The starting design was an 80-residue minibinder that sat with its second strand alongside a strand of its target, a MaoC family dehydratase from Bacillota. All structures and changes in binding described here were computed, not measured.

Target sequence: MKPYLLTAKDAEVGTALPALEKPPVTRMQLIRFAGASGDFNPIHTIESVGQEAGLGGVIAHGMLIMGFVGQALTTWVPRAAITKFGVRFSAITRPGDQITVRGELAGKEETEEGTRVKIKVQAVDQKGEVKVKGTCEALLPRA

Starting binder sequence: DDDDIYWYRFVVDDANDVTDDDIDRVDREDLNAWILMPNEDGTQTLYVATSDPAAAERIRAYLRARFGDRLSESVEPASF

Co-folded model of the target and the binder:
């Protein structure tokens, strides 16, 4: 059994959580994601459509990047402990971008049901540009 | 168990008009999830998932006051 990295006992506001590093986004990945998601908007698969839309070419689905964020969150806390999740997309991700998901403990509150924690999370590319900003709340067992 | 979760969909007519303060206000409500997604046409869609209709009504009232007739809304089946 692999322990989760964040526990109520060890939680401290300001704690950086281990980053999740993804390989560079590929065009094939976007094609496969279009099939799996049912999102066949041609801005994600056809270069000329992305150019004509003023996007500079093919762009990644926002939901793909949200999936990376979700993957990171569930390595930090149990999925069942997550009580709230929110995300905004702040920049376009393109083929070749390499996404790192970073997290930081932003809040901690003792409640009748356990320790509520708030995590700030970001998906950031190789140049430091934030692609997704998010928050997560989780209810952890008391220490 | 028990409370059904509904997805509320709010479309704002200008992608640059939804601020961090607007999102902070939405995030204060007792929700399961929120997602702010830019659309191709320059609008933005805010998705809110909640089992609490009073929280949904407070968010609707806030967004109506903030955006007026630039806001359109629907309740959609849960999906991504």
């Amino acid at each position: 059994m692999k322990p989760y990295l964040l526990t109520a006992k060890d939680a401290e506001v300001g704690t950086a959580l281990p980053a999740l590093e993804k390989p560079p986004v590929t065009r094939m990945q976007l094609i496969r994601f279009a099939g799996a998601s049912g999102d066949f908007n041609p801005i994600h698969t056809i270069e000329s459509v992305g150019q004509e839309a003023g996007l500079g070419g093919v762009i990644a689905h926002g939901m793909l990047i949200m999936g990376f964020v979700g993957q990171a969150l569930t390595t930090w806390v149990p999925r069942a402990a997550i009580t709230k999740f929110g995300v905004r997309f702040s920049a376009i991700t393109r083929p070749g971008d390499q996404i790192t998901v970073r997290g930081e403990l932003a809040g901690k509150e003792e409640t009748e049901e356990g320790t509520r924690v708030k995590i700030k999370v970001q998906a950031v590319d190789q140049k430091g540009e934030v692609k997704v900003k998010g928050t997560c709340e989780a209810l952890l067992p008391r220490a | 168990d028990d409370d059904d979760i509904y997805w509320y969909r709010f479309v704002v007519d200008d992608a640059n008009d939804v601020t961090d303060d607007d999102i902070d206000r939405v995030d204060r409500e007792d929700l399961n999830a929120w997602i702010l997604m830019p659309n191709e046409d320059g609008t933005q869609t805010l998705y809110v998932a909640t089992s609490d209709p009073a929280a949904a009504e407070r968010i609707r009232a806030y967004l109506r006051a903030r955006f007026g007739d630039r806001l359109s809304e629907s309740v959609e089946p849960a999906s991504f």

Binder residues Asn32, Trp34 and Leu36 paired through backbone hydrogen bonds with target residues Phe85, Val87 and Phe89. Along the same strand, the binder's Ile35 lay against the target's Met66 and Val87, and its Met37 and Pro38 against Phe89. The binder's first helix supplied salt bridges, from Asp20 to target Arg88 and from Asp27 to target Lys84 and Lys118. This design was the initial running best, and a variant replaced it only if predicted to bind better.

In round 1, the loop substitution E40D left predicted affinity essentially unchanged. Binder Glu40 had hydrogen-bonded to target Asn41, whereas the shorter aspartate found no lasting partner. Binder Phe80 also lost contact with target Met63, so neither interaction appeared to contribute much. The substitution was not kept.

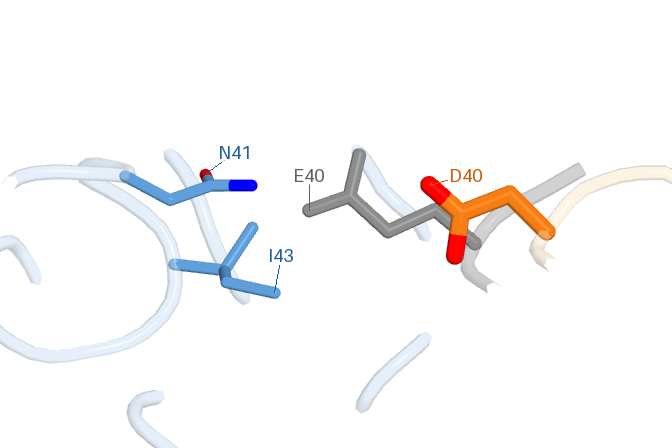
E40D near target Asn41 and Ile43, with the old side chain in gray, the new one in orange and target residues in blue. In every panel, a dashed line is a polar contact in that particular model; the description keeps to bonds found in a majority of the models.

Round 2 combined R28W, E29R and L31K, and predicted affinity decreased. At the end of the binder's first helix and in the following loop, Trp28 and Arg29 made no stable contact, and Lys31 only grazed target Thr83. Binder Asn32 gained a backbone hydrogen bond to Thr83, but positions 27 and 29 lost theirs to target Lys84, and Asp27 lost its salt bridges. Extra positive charge near the target's lysines may have been unfavorable, although no single substitution could be blamed. The set was discarded.

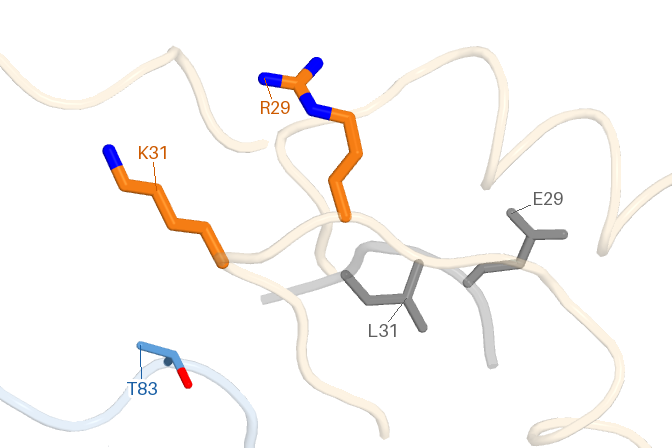
L31K and E29R near target Thr83, with the old binder laid onto the new pose.

W34H, in round 3, caused a large decrease in predicted affinity and was rejected. In the middle of the binder's pairing strand, tryptophan had covered target Gly86, Val87 and Arg88. Histidine preserved the backbone pairing but lay against Gly86 alone, and the links from binder Val18 to target Arg88 and from binder Asp27 to target Lys118 disappeared. Because glycine has no side chain, it probably left a space that the broad indole filled better than a smaller, more polar ring.

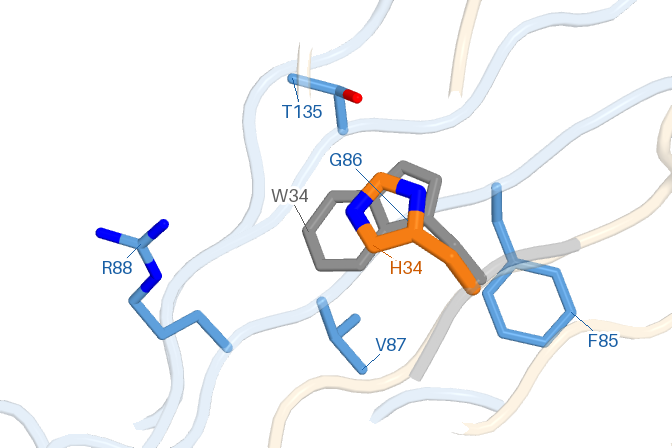
W34H with target Phe85, Gly86, Val87, Arg88 and Thr135.

Round 4 introduced L31V, with no appreciable effect on predicted affinity. Leucine and valine at this binder loop position both merely brushed target Thr83 and Lys84, so there was apparently little packing to lose. The contact between binder Phe80 and target Met63 again dropped out, and leucine was retained.

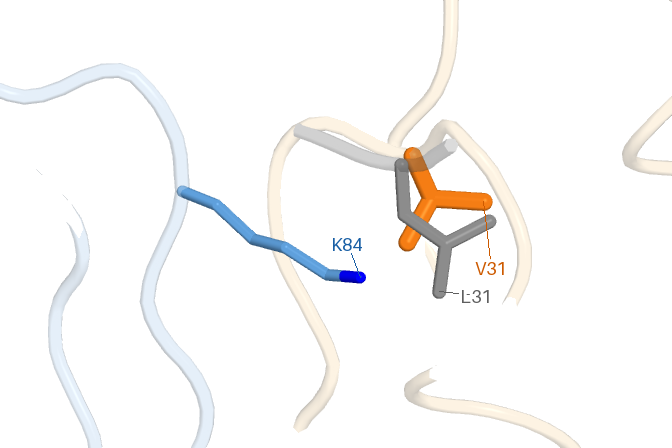
L31V beside target Lys84.

With E29W in round 5, predicted affinity decreased. Tryptophan in this binder loop kept the backbone hydrogen bond that glutamate had made to target Lys84. Binder Phe80 parted from target Met63, but that had happened before without penalty, so the contacts did not explain the decrease. Glutamate stayed.

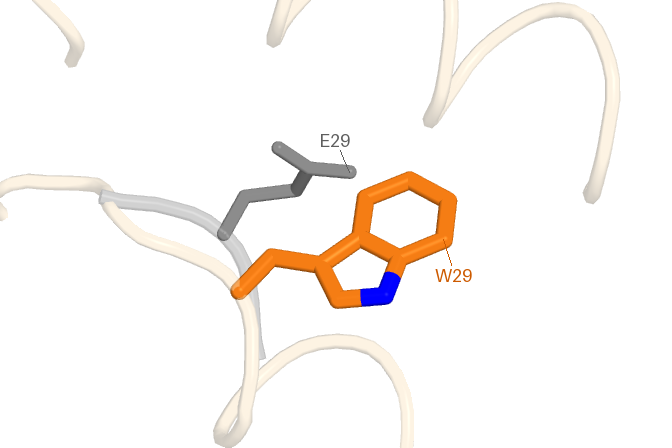
E29W, with no target residue close enough to be drawn.

Round 6 made D20W, D27H and L36T together, and predicted affinity decreased sharply. The binder could no longer be placed reliably on the target. Its aspartates had formed salt bridges to target Arg88, Lys84 and Lys118, while its Leu36 had rested against Arg88. Removing acids that faced this basic patch was a plausible cause, but the individual effects could not be separated. None of the substitutions was carried forward.

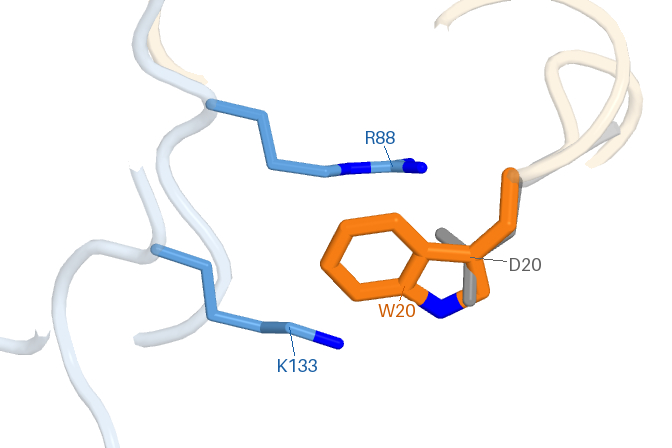
D20W near target Arg88 and Lys133, with the variant laid onto the earlier design's pose.

After E29Y in round 7, predicted affinity remained about the same, and the running best stood. Binder Tyr29 made the same backbone hydrogen bond to target Lys84 as glutamate and tryptophan had. Since tyrosine is also uncharged and aromatic, neither property alone accounted for the poorer result with tryptophan.

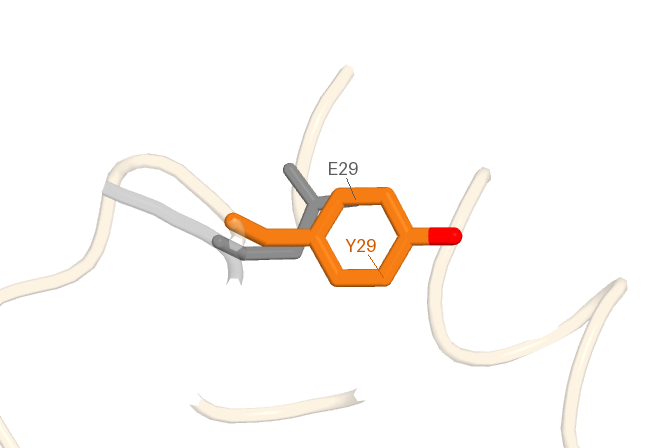
E29Y, with no target residue within drawing distance.

The substitution in round 8, L31D, greatly decreased predicted affinity and was dropped. Binder Leu31 had only skimmed target Thr83 and Lys84, yet the aspartate variant had no dependable binding position. So slight a contact could hardly explain the loss. As valine had been tolerated, a short, charged side chain may instead have disturbed the loop leading into the pairing strand.

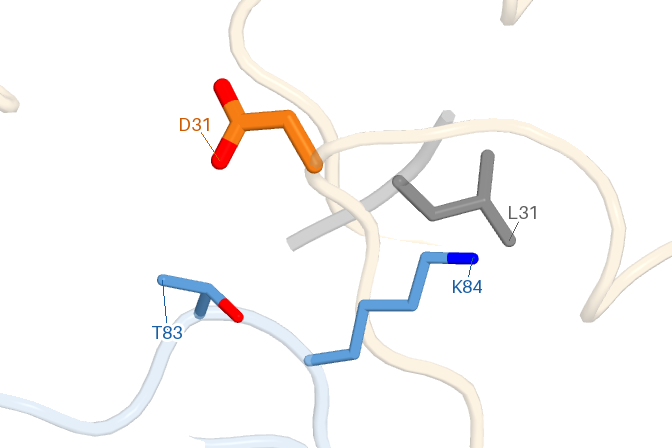
L31D near target Thr83 and Lys84.

Round 9 tested D27N, which decreased predicted affinity. In the binder's first helix, asparagine still hydrogen-bonded to target Lys84, but the neutral amide could not reproduce the salt bridges to Lys84 and Lys118. Asparagine and aspartate are nearly the same size, so the comparison suggested that the negative charge was useful, even with target Glu137 nearby. Aspartate was kept.

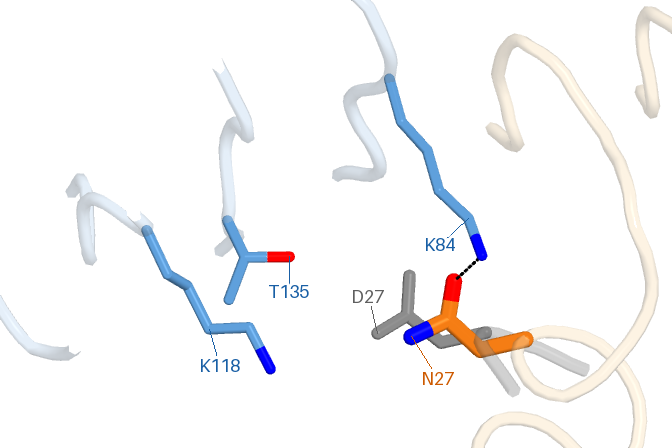
D27N with target Lys84, Lys118 and Thr135.

D27Y followed in round 10 and brought a steep decrease in predicted affinity. Aspartate had tied the binder's helix to the target's lysines, whereas tyrosine yielded no trustworthy model of the complex. It removed the charge, as asparagine had, and its bulk probably added a problem of fit. The variant was set aside.

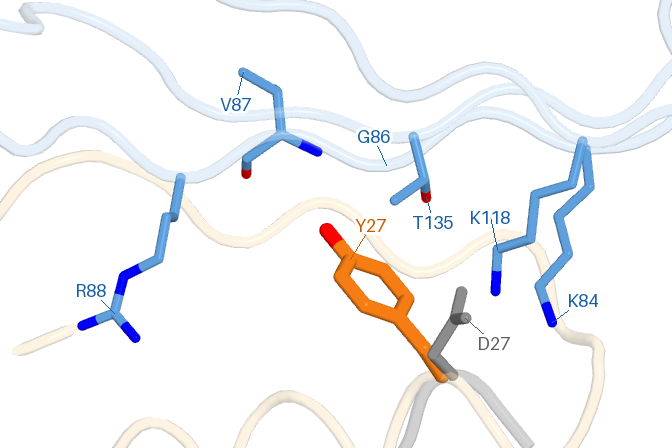
D27Y laid onto the earlier design's pose, among target Lys84, Gly86, Val87, Arg88, Lys118 and Thr135.

In round 11, A33P decreased predicted affinity by a wide margin. Binder Ala33 had made only glancing contact with target Phe85, but it lay between residues whose backbones paired with the target. Proline lacks an amide hydrogen and restricts backbone rotation, so it likely distorted this strand. No convincing bound arrangement emerged, and the starting design remained the running best.

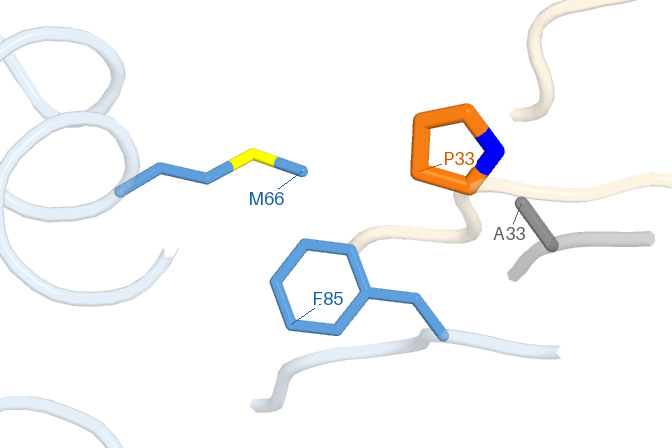
A33P near target Met66 and Phe85.

Round 12 introduced L36A, and predicted affinity increased. Like leucine, alanine in the binder's pairing strand made backbone hydrogen bonds to target Val87 and Phe89 and touched Arg88. The gains lay elsewhere: binder Ile23 now packed against Arg88, binder Thr19 made a backbone hydrogen bond to it, and binder Asp27 hydrogen-bonded to target Thr135 and was no longer close to the like-charged Glu137. The smaller side chain may have let the helix and the arginine settle together. This variant became the running best.

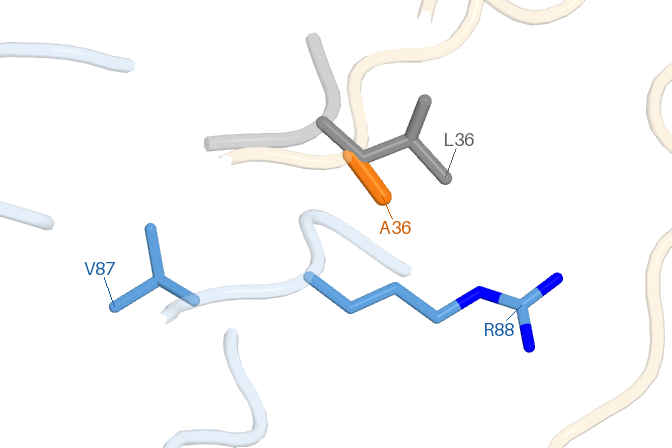
L36A beside target Val87 and Arg88.

Adding T19D, L31E and M37F in round 13 decreased predicted affinity. Binder Asp19 lost the backbone hydrogen bond that threonine had made to target Arg88, while Glu31 remained at the fringe of the interface and Phe37 lay on target Phe89 as methionine had. A backbone hydrogen bond to target Lys84 shifted from binder Glu29 to Asp30, and binder Ser79 gained a hydrogen bond to target Asp39. These mixed changes singled out no cause, and only L36A went forward.

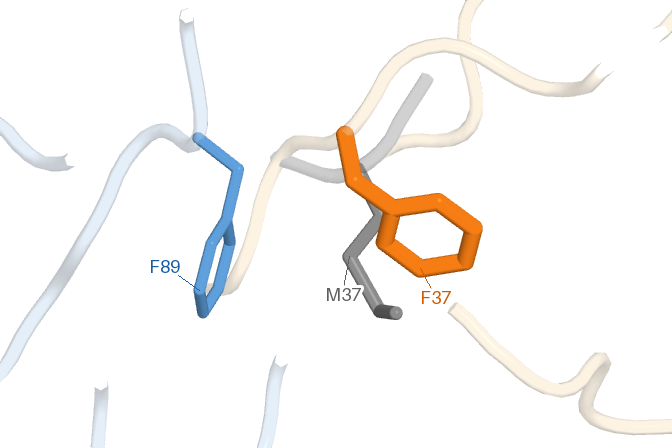
M37F against target Phe89.

Q44E, made in round 14, increased predicted affinity. On the binder's third strand, glutamine had scarcely reached target Arg88, but glutamate formed a salt bridge with it. Binder Val18 also came to rest against the arginine, while binder Thr19 gave up its hydrogen bond. Because the side chain changed little in shape, its complementary charge was the likely source of the gain. Q44E joined L36A in the running best.

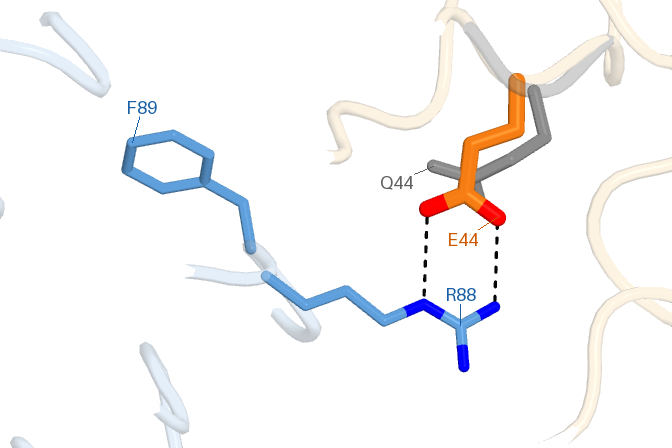
Q44E with target Arg88 and Phe89.

Round 15 brought together D1G, D4P and A33M, giving an increase in predicted affinity. Binder positions 1 and 4 had no persistent contact with the target before or after. Met33, however, packed against target Met66 and Phe85, extending into a hydrophobic area that alanine had hardly reached. That made A33M a plausible contributor, but it was not tested alone, and effects of the N-terminal changes could not be excluded. All three were carried forward.

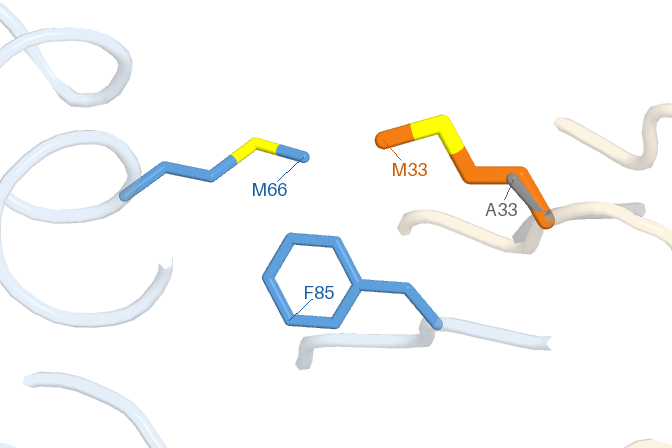
A33M with target Met66 and Phe85.

With D27V in round 16, predicted affinity decreased greatly. Valine made no sustained contact, so this position in the binder's helix lost its salt bridges to target Lys84 and Lys118 and its hydrogen bonds to Lys84 and Thr135. New contacts from binder Asp30 to Lys84 and from binder Glu40 to target Ile43 evidently did not compensate. The result again pointed to a need for a small, acidic side chain, and aspartate remained.

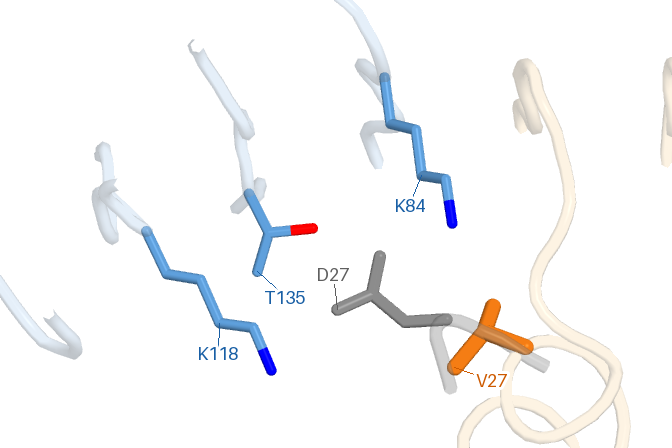
D27V near target Lys84, Lys118 and Thr135.

In round 17, V18L made little difference to predicted affinity and was not adopted. Leucine in this binder loop preserved the backbone hydrogen bond to target Arg88 but not valine's packing against it. Binder Asp27 also stopped packing against target Thr135, which suggested that these side-chain contacts were minor.

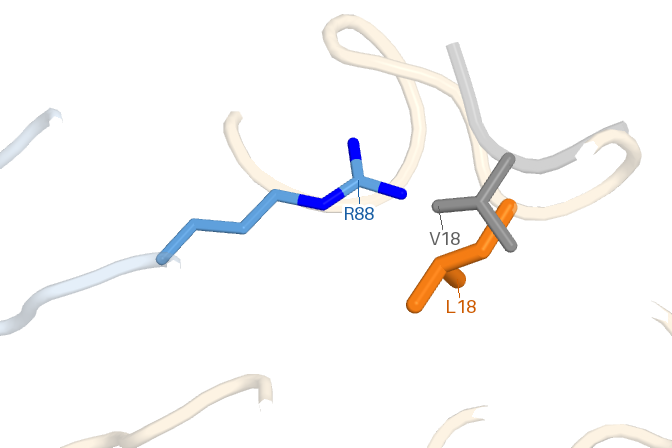
V18L beside target Arg88.

Round 18 applied L31V to the running best, and predicted affinity held about level. As in round 4, either side chain in the binder loop only lightly touched target Thr83 and Lys84. The intervening substitutions had apparently created no advantage for valine, so leucine was kept.

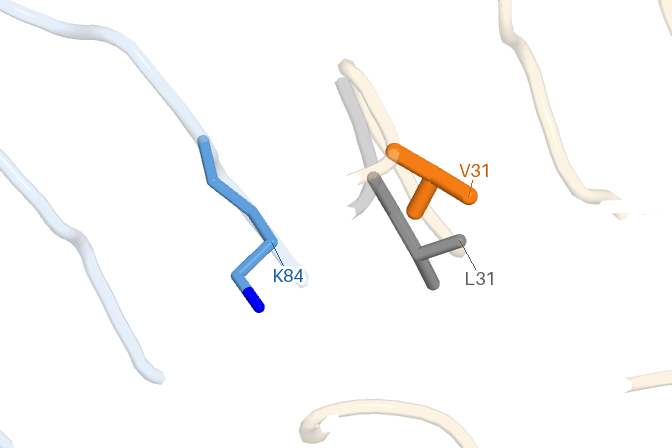
L31V near target Lys84.

The best design overall was therefore the one from round 15, carrying D1G, D4P, A33M, L36A and Q44E. Its predicted affinity was far higher than that of the starting design, and its interface was modelled with confidence.

Final binder sequence: GDDPIYWYRFVVDDANDVTDDDIDRVDREDLNMWIAMPNEDGTETLYVATSDPAAAERIRAYLRARFGDRLSESVEPASF

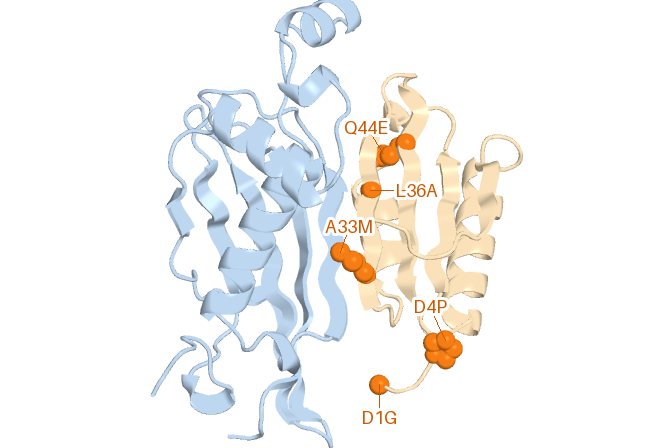
The final complex, with the target in pale blue, the binder in pale orange and side chains that differ from the start as orange spheres.

Taken together, the predictions favored a binder whose residues 32 to 36 formed a regular strand paired with target Phe85, Val87 and Phe89. On that binder strand they preferred the large ring of Trp34 over target Gly86 and a small alanine at position 36 beside target Arg88. In the best model, the binder's hydrophobic Met33, Ile35, Met37 and Pro38 covered the target surface formed by Met66, Phe85, Val87 and Phe89.

Around this core, the predictions favored acids facing the target's basic residues: binder Asp27 for Lys84 and Lys118, and binder Glu44 for Arg88. Binder Asp20 bridged to Arg88 and Lys133, although it was never changed alone. Conservative substitutions at binder positions 18, 31 and 40 offered no computed benefit. The changes to avoid were loss of the charge at binder position 27, proline at 33, a small polar ring at 34, aspartate at 31 and tryptophan at 29.